Side-chain substitutions in a nanobody against a bacterial FAD-binding domain

The starting design is a nanobody (VHH) modelled with all three CDR loops against an FAD-binding FR-type domain-containing protein from Pseudomonadota. Everything said here about structure and binding comes from computation, with nothing measured. Residues are numbered sequentially along each chain.

Target: MAKPTPRVLEVIGTRYITPNMCRVTLGGAGMVDFPIDQESAYIKLMFPQDADSRPLMRTYTVSVQREDAIDVDFALHETEGPASAWARNAQVGNQILIGGPGPKKAH

Starting design: QVQLVESGGGLVRTGGSLRLSCAASGSGVFIVITKWYRQAPGLQREWIATIWFGYADKYASSVEGRFTGSRENEETVYLYLNNLEPEDTAVYYCEVWIYSTERDYWGQGTQVTVSS

The predicted pose of the binder on its target:
């Protein structure tokens, strides 16, 4: 089965919603034709690793959806992984590649 | 099936510039990572650049400041070679990781020759 075409999204904002939870708002041209009604849907974010490594793909959910943007929540841990590091350092204008959205969670 | 073709090599004088191209063809191709390597006669293949979608590019110290990668579109990546020196003479290869197949592909190589 062919994977969905990936989307290029752009960070348009970040904020901490709790001390351990960073909300990143993603928008930009990659939101064109993003399906409606996708809150709780799965998306896969791709993060860089070492130069000789393949990308790290991690599943996240669409926490909030707006017409031209989605919010994705990053749980931050004491031991920082690539996704948490990306979220802590995300700045407006940074780009990220995502796959999906996929099927929404049951119920 | 994905096919990968490098081009843009040639003969250039010291101080000159070239643009190498790494182009993939096939249905649904989206290049996420491009790595550039070169191999001079009698030497081992040397990594020189990684062009990562949405992240800072990385370069070997031997080429940093002179070589610049860029992404033309989902299927094509360039490597700009500036201020070329005879020591840059080599066959240049690209290796790409493609989203839909989650596999790496290599090109055939393109010759760069820098004359004095």

Binder F30, V32 and F53 cover a hydrophobic patch formed by target P6, V8, M46 and L97, while binder W52 and Y55 lie against target P48. Binder I33, K35 and W97 meet the target loop running from A51 to P55. In CDR3, Y99 rests on target K3, P6 and M46, and E102 and D104 form salt bridges with target K3 and R54, respectively.

Engineered into the starting design, the CDR2 substitution F53M is predicted to tighten binding. Methionine keeps the phenylalanine's contacts with target V8 and L97 and adds P6, perhaps because a flexible chain fits this patch better than a rigid ring. Binder Y55 gains a hydrogen bond to the target M46 backbone, although binder F30 and V32 lose target L97. This candidate becomes the running best.

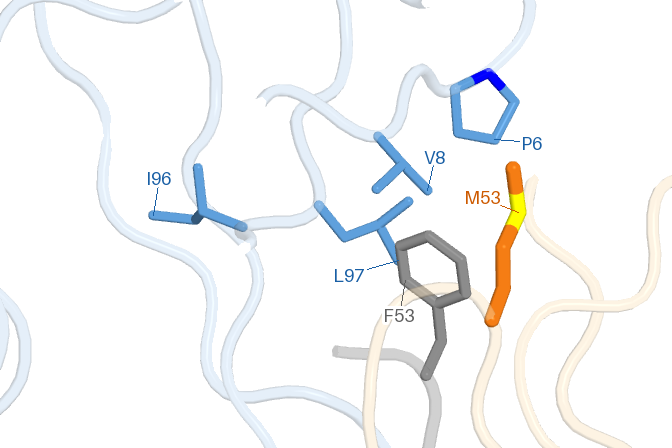
F53M near target P6, V8, I96 and L97, with the old side chain gray, the new one orange and target residues blue. The close-ups each come from a single predicted structure, whose polar contacts are dashed; only those that persist from model to model count as bonds in the text.

G54R with R103E is computed to destabilize the complex severely. The CDR2 glycine only grazes target V8 and Q95, whereas arginine presses against both and L97. Its neighbors M53 and Y55 lose target V8 and L97, respectively, which suggests crowding. CDR3 position 103 makes no lasting contact in either form.

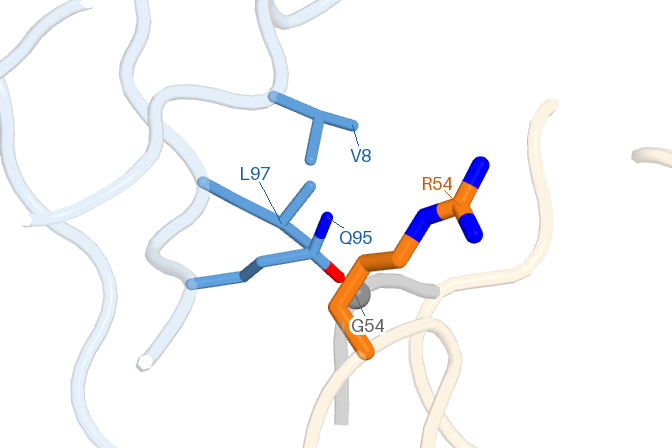
G54R with target V8, Q95 and L97.

Carrying I33Y, Y55N and Y99L, the binder is greatly impaired in predicted binding. In the running best, I33 lies on target R54 and P55, Y55 hydrogen-bonds to the target M46 and L97 backbones, and Y99 covers target K3, P6, M46 and G99. The candidate cannot be placed reliably. Removing two well-engaged tyrosines is a plausible cause, but the three effects cannot be separated.

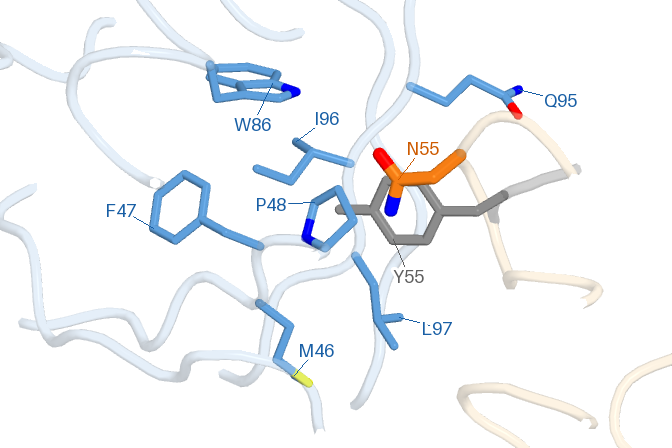
Y55N among target M46, F47, P48, W86 and Q95 to L97.

R103E alone appears neutral for modelled binding and is not kept. Neither side chain holds onto the target, and a new salt bridge between binder D104 and target R54 brings no net gain. This points to G54R as the main liability in the earlier pair.

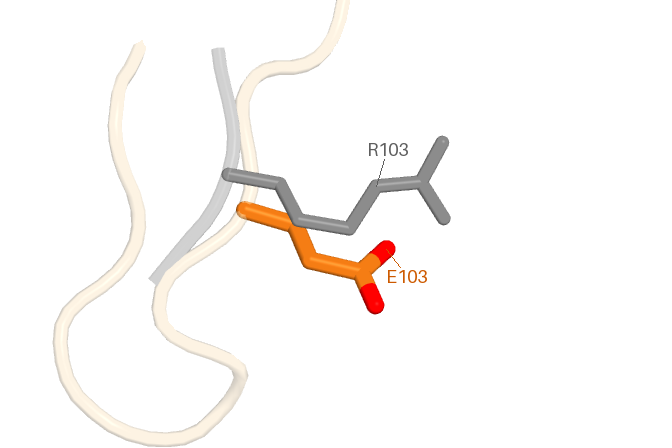
R103E, with no target residue near enough to draw.

For Y55R with E95D, the prediction is sharply reduced binding. Arginine retains target P48 but loses the tyrosine's packing on target L97 and both backbone hydrogen bonds. At the base of CDR3, the shorter aspartate gives up a faint contact with target S53. Binder I33 and W52 also lose target R54 and F47, respectively.

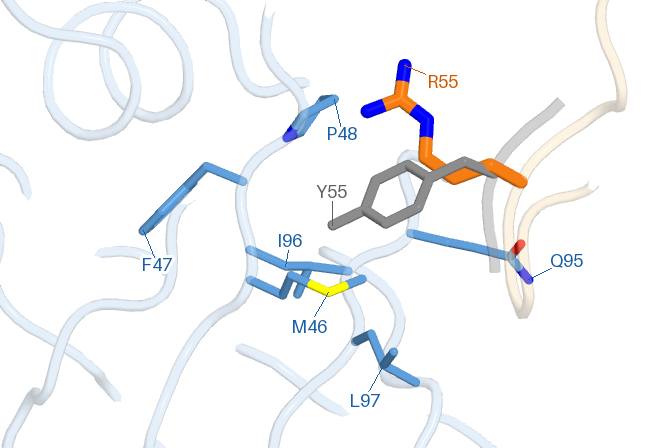
Y55R beside target M46 to P48 and Q95 to L97.

Introduced by itself into the running best, G54R loosens predicted binding. The arginine forms a salt bridge with target E10 and engages target Q95 through packing and a backbone hydrogen bond. However, binder Y55 loses its packing on target L97, and binder Y99 leaves target G99. The new polar contacts apparently do not repay the disturbance to existing packing.

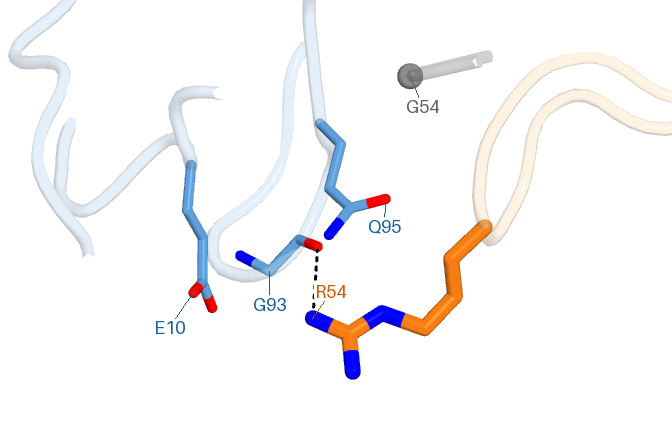
G54R with target E10, G93 and Q95, the old binder laid onto the new pose.

The combination F30I, V32E and D104N is expected to destabilize the complex greatly. Before substitution, F30 sits on target T5 and P6, V32 brushes target P6 and L97, and D104 hydrogen-bonds to target S53. No dependable binding mode emerges afterward. A glutamate facing a hydrophobic patch could be costly, as could losing the ring at position 30, but neither is tested alone.

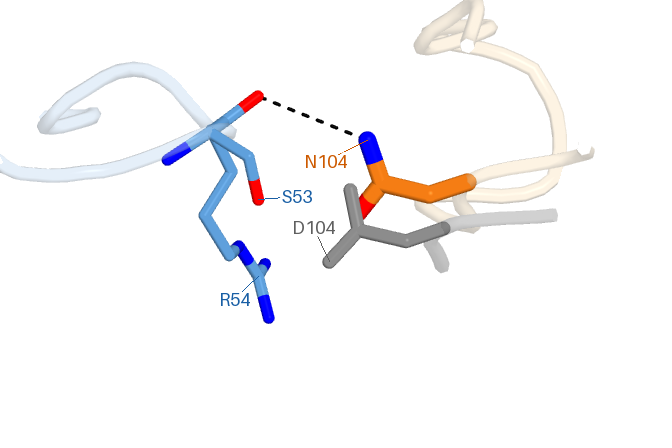
D104N next to target S53 and R54.

With F30M and K35Y in CDR1, the binder is badly impaired in computed binding relative to the running best. The substitutions remove the ring that covers target T5 and P6 and put a bulky one where lysine meets target S53. The resulting arrangement is too uncertain to show which matters more.

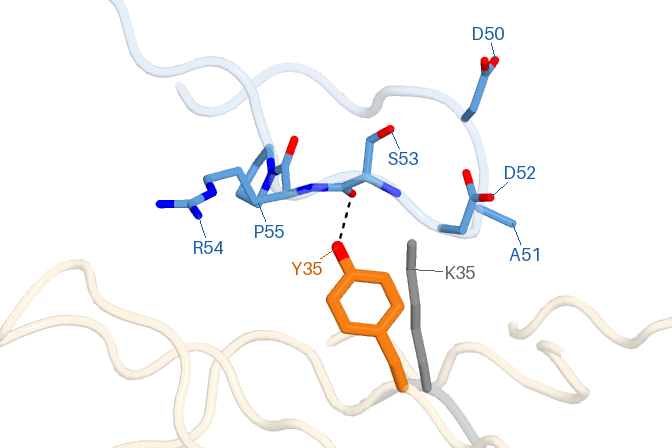
K35Y against the target segment from D50 to P55.

Y55R alone appears to compromise predicted binding. As before, arginine keeps only target P48, giving up the packing on target L97 and the hydrogen bonds to the M46 and L97 backbones. Binder F30 and V32 pick up target L97 without making good the loss. The site seems to suit tyrosine's combination of a flat ring and hydrogen bonding.

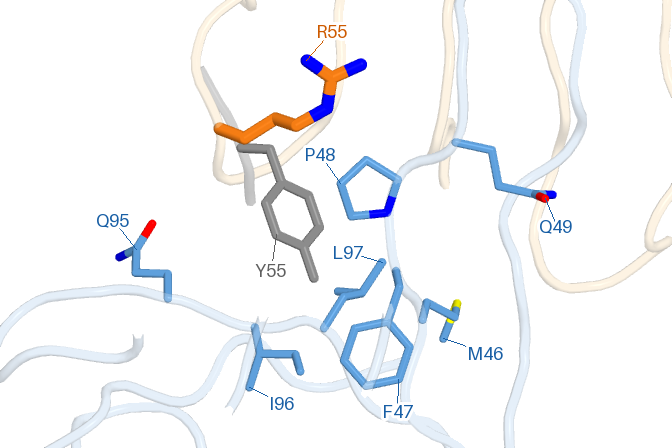
Y55R with target M46 to Q49 and Q95 to L97.

The prediction for G54R with Y99R is much weaker binding. G54R is already unfavorable, and Y99R replaces a ring lying across target K3, P6, M46 and G99 with a positive charge that K3 may repel. The model cannot settle on a placement, so this explanation is tentative.

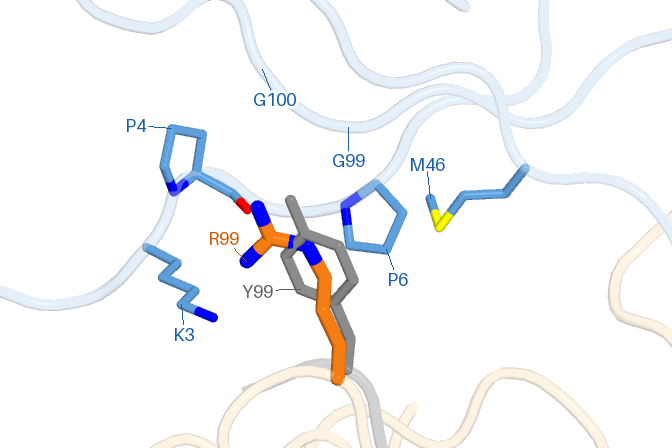
Y99R near target K3, P4, P6, M46, G99 and G100, the variant laid onto the earlier design's pose.

Made alone in the running best, E95D roughly preserves predicted binding and is not adopted. The glancing contact with target S53 disappears, as does binder D104's hydrogen bond to that serine, so neither seems important. Y55R therefore looks like the main problem in their earlier pairing, although the pair fares worse than either substitution alone.

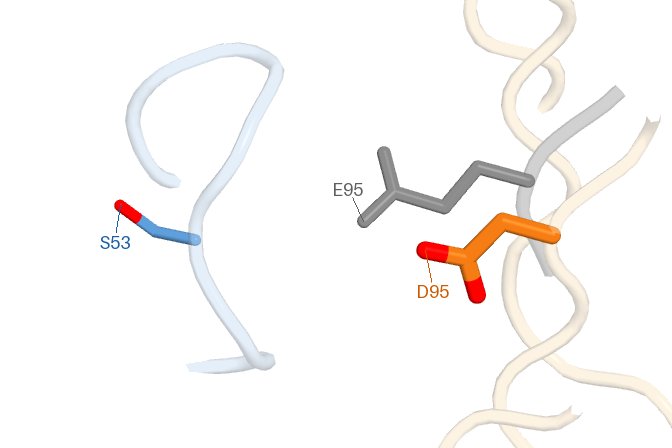
E95D beside target S53.

G28D with I33Q, both in CDR1, is computed to stabilize the complex. Glutamine gives up the isoleucine's packing on target R54, keeps P55 and adds a hydrogen bond to the S53 backbone. Aspartate just reaches target A2 and K3, where glycine made no lasting contact. Binder K35 and W47 also gain packing on target D52 and A51, respectively. A polar side chain may suit the loop's exposed backbone, though neither substitution is isolated. Both are carried into the new running best.

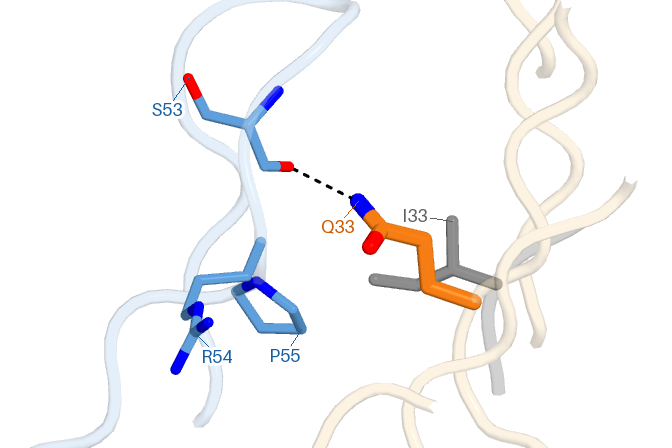
I33Q with target S53, R54 and P55.

Carrying D28N, Q33V and M53F, the binder is impaired in predicted binding. Position 28 stays peripheral, skimming target K3 to T5. Valine loses the hydrogen bond to target S53 and the packing on P55, and phenylalanine keeps target V8 and L97 but misses P6 and R7, which methionine reaches. The result agrees with the earlier preference for methionine, without assigning the loss to one position.

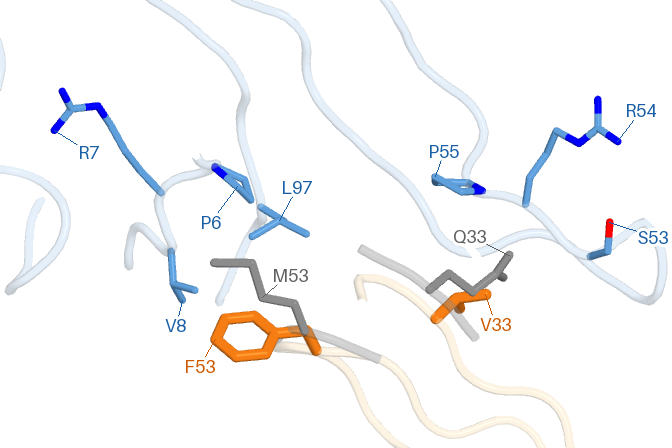
M53F and Q33V with target P6 to V8, S53 to P55 and L97.

Together, K35L, M53Q and Y99S appear to compromise modelled binding severely. Leucine cannot supply the lysine's hydrogen bond to the target D52 backbone, and glutamine brings a polar amide to the patch around target V8 and L97. Serine is too small to replace a tyrosine that covers target P6, M46 and G99 and hydrogen-bonds to the G100 backbone. No trustworthy complex is obtained, leaving each contribution unresolved.

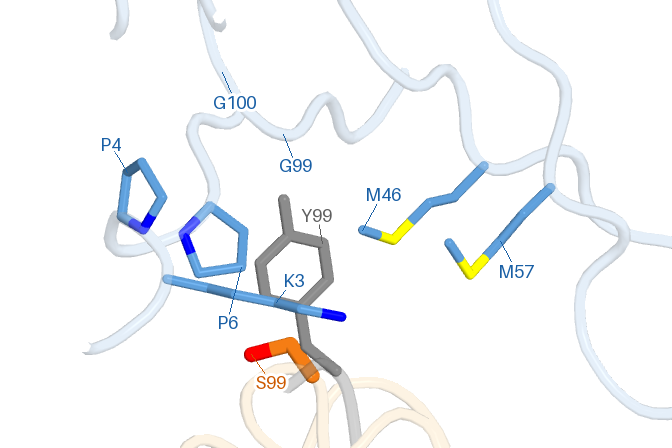
Y99S among target K3, P4, P6, M46, M57, G99 and G100.

For K35I, A56P and W97F, the prediction is enhanced binding. Isoleucine trades the lysine's backbone hydrogen bond for packing on both target D52 and S53, so that bond is evidently dispensable here. Phenylalanine loses the tryptophan's contact with target M46 but retains R54, P55 and M57. CDR2 position 56 stays off the target. Binder Y99 now reaches target M57 and binder E102 reaches target K44, possibly because the smaller ring lets CDR3 settle closer. The gain belongs to the set, and all three enter the running best.

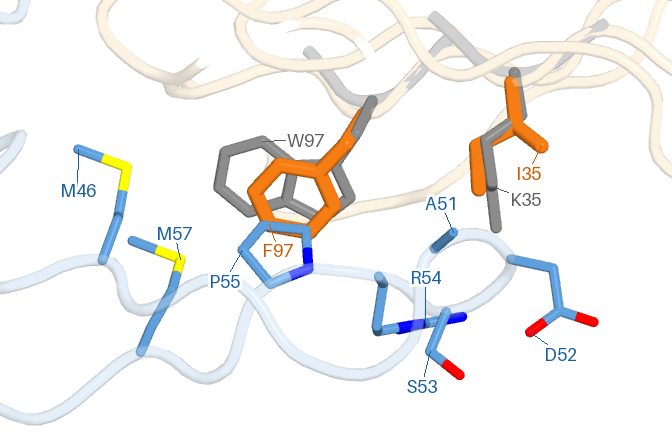
W97F and K35I with target M46, A51 to P55 and M57.

Engineered into this running best, G54A and F97L are predicted to loosen binding. Alanine adds packing on target V8 and L97, while leucine keeps target P55 and M57 but loses R54. Binder V32 and Y99 lose target M46 and M57, respectively. Either a side chain at position 54 or the missing ring at 97 could be responsible.

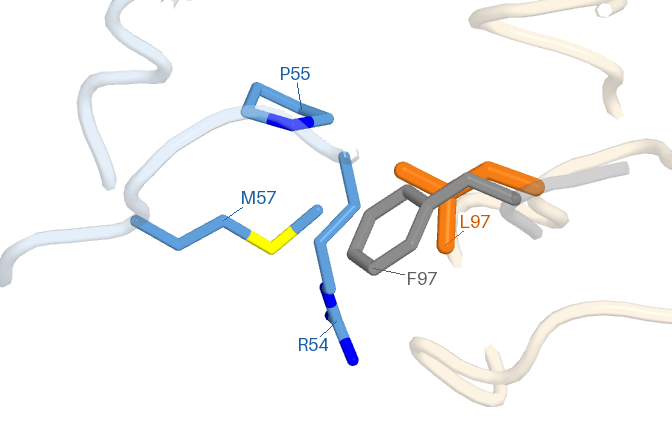
F97L with target R54, P55 and M57.

G54R alone, on the same background, is computed to destabilize the complex strongly. Arginine lies against target V8 and L97, this time without a salt bridge to E10. No contacts are lost elsewhere, so the contacts do not explain the size of the drop. The cost may come from burying a charge or from straining a loop that relies on glycine's backbone freedom.

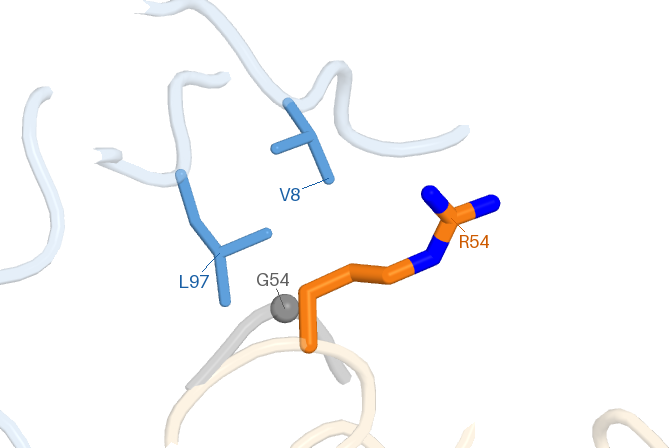
G54R against target V8 and L97.

The best design overall carries G28D, I33Q, K35I, F53M, A56P and W97F. Its predicted binding is far better than that of the starting design, and its interface is modelled with confidence.

Final design: QVQLVESGGGLVRTGGSLRLSCAASGSDVFIVQTIWYRQAPGLQREWIATIWMGYPDKYASSVEGRFTGSRENEETVYLYLNNLEPEDTAVYYCEVFIYSTERDYWGQGTQVTVSS

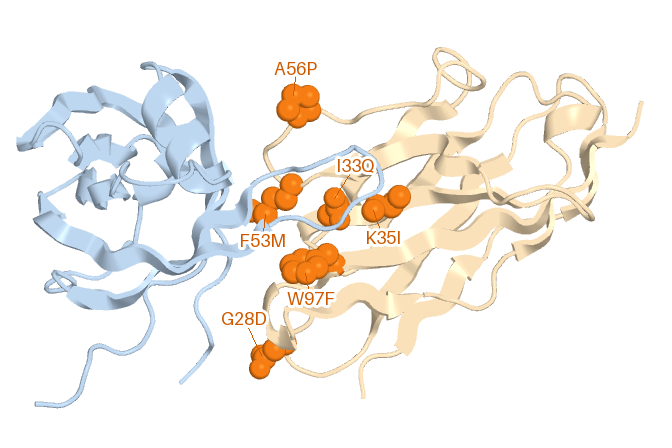
The whole final complex, with the target pale blue, the binder pale orange and side chains that differ from the start as orange spheres.

Against this target, the predictions favor nonpolar cover for the surface around target P6, M46 and L97, supplied by binder F30, V32 and M53, with methionine preferred to phenylalanine at 53. They favor tyrosine at binder position 55, packing on target P48, I96 and L97 and hydrogen-bonding to the backbone. They also support keeping binder Y99 across target P6, M46, M57 and G99, although it is only ever replaced in combination. Beside it, binder E102 pairs with target K44.

Along the target loop from A51 to P55, the favored design combines a hydrogen-bonding glutamine at 33, a branched hydrophobic residue at 35 and a compact aromatic ring at 97, each supported only by grouped substitutions. Binder Y37, W47, T50 and W52 complete the cover of this loop. Positions 95 and 103 tolerate the substitutions tried. The predictions argue against arginine at 54 or 55 and, less directly, against removing the rings at 30, 97 or 99. Position 54 is best left as glycine, since every candidate with a side chain there is predicted to bind less well, even when it adds contacts.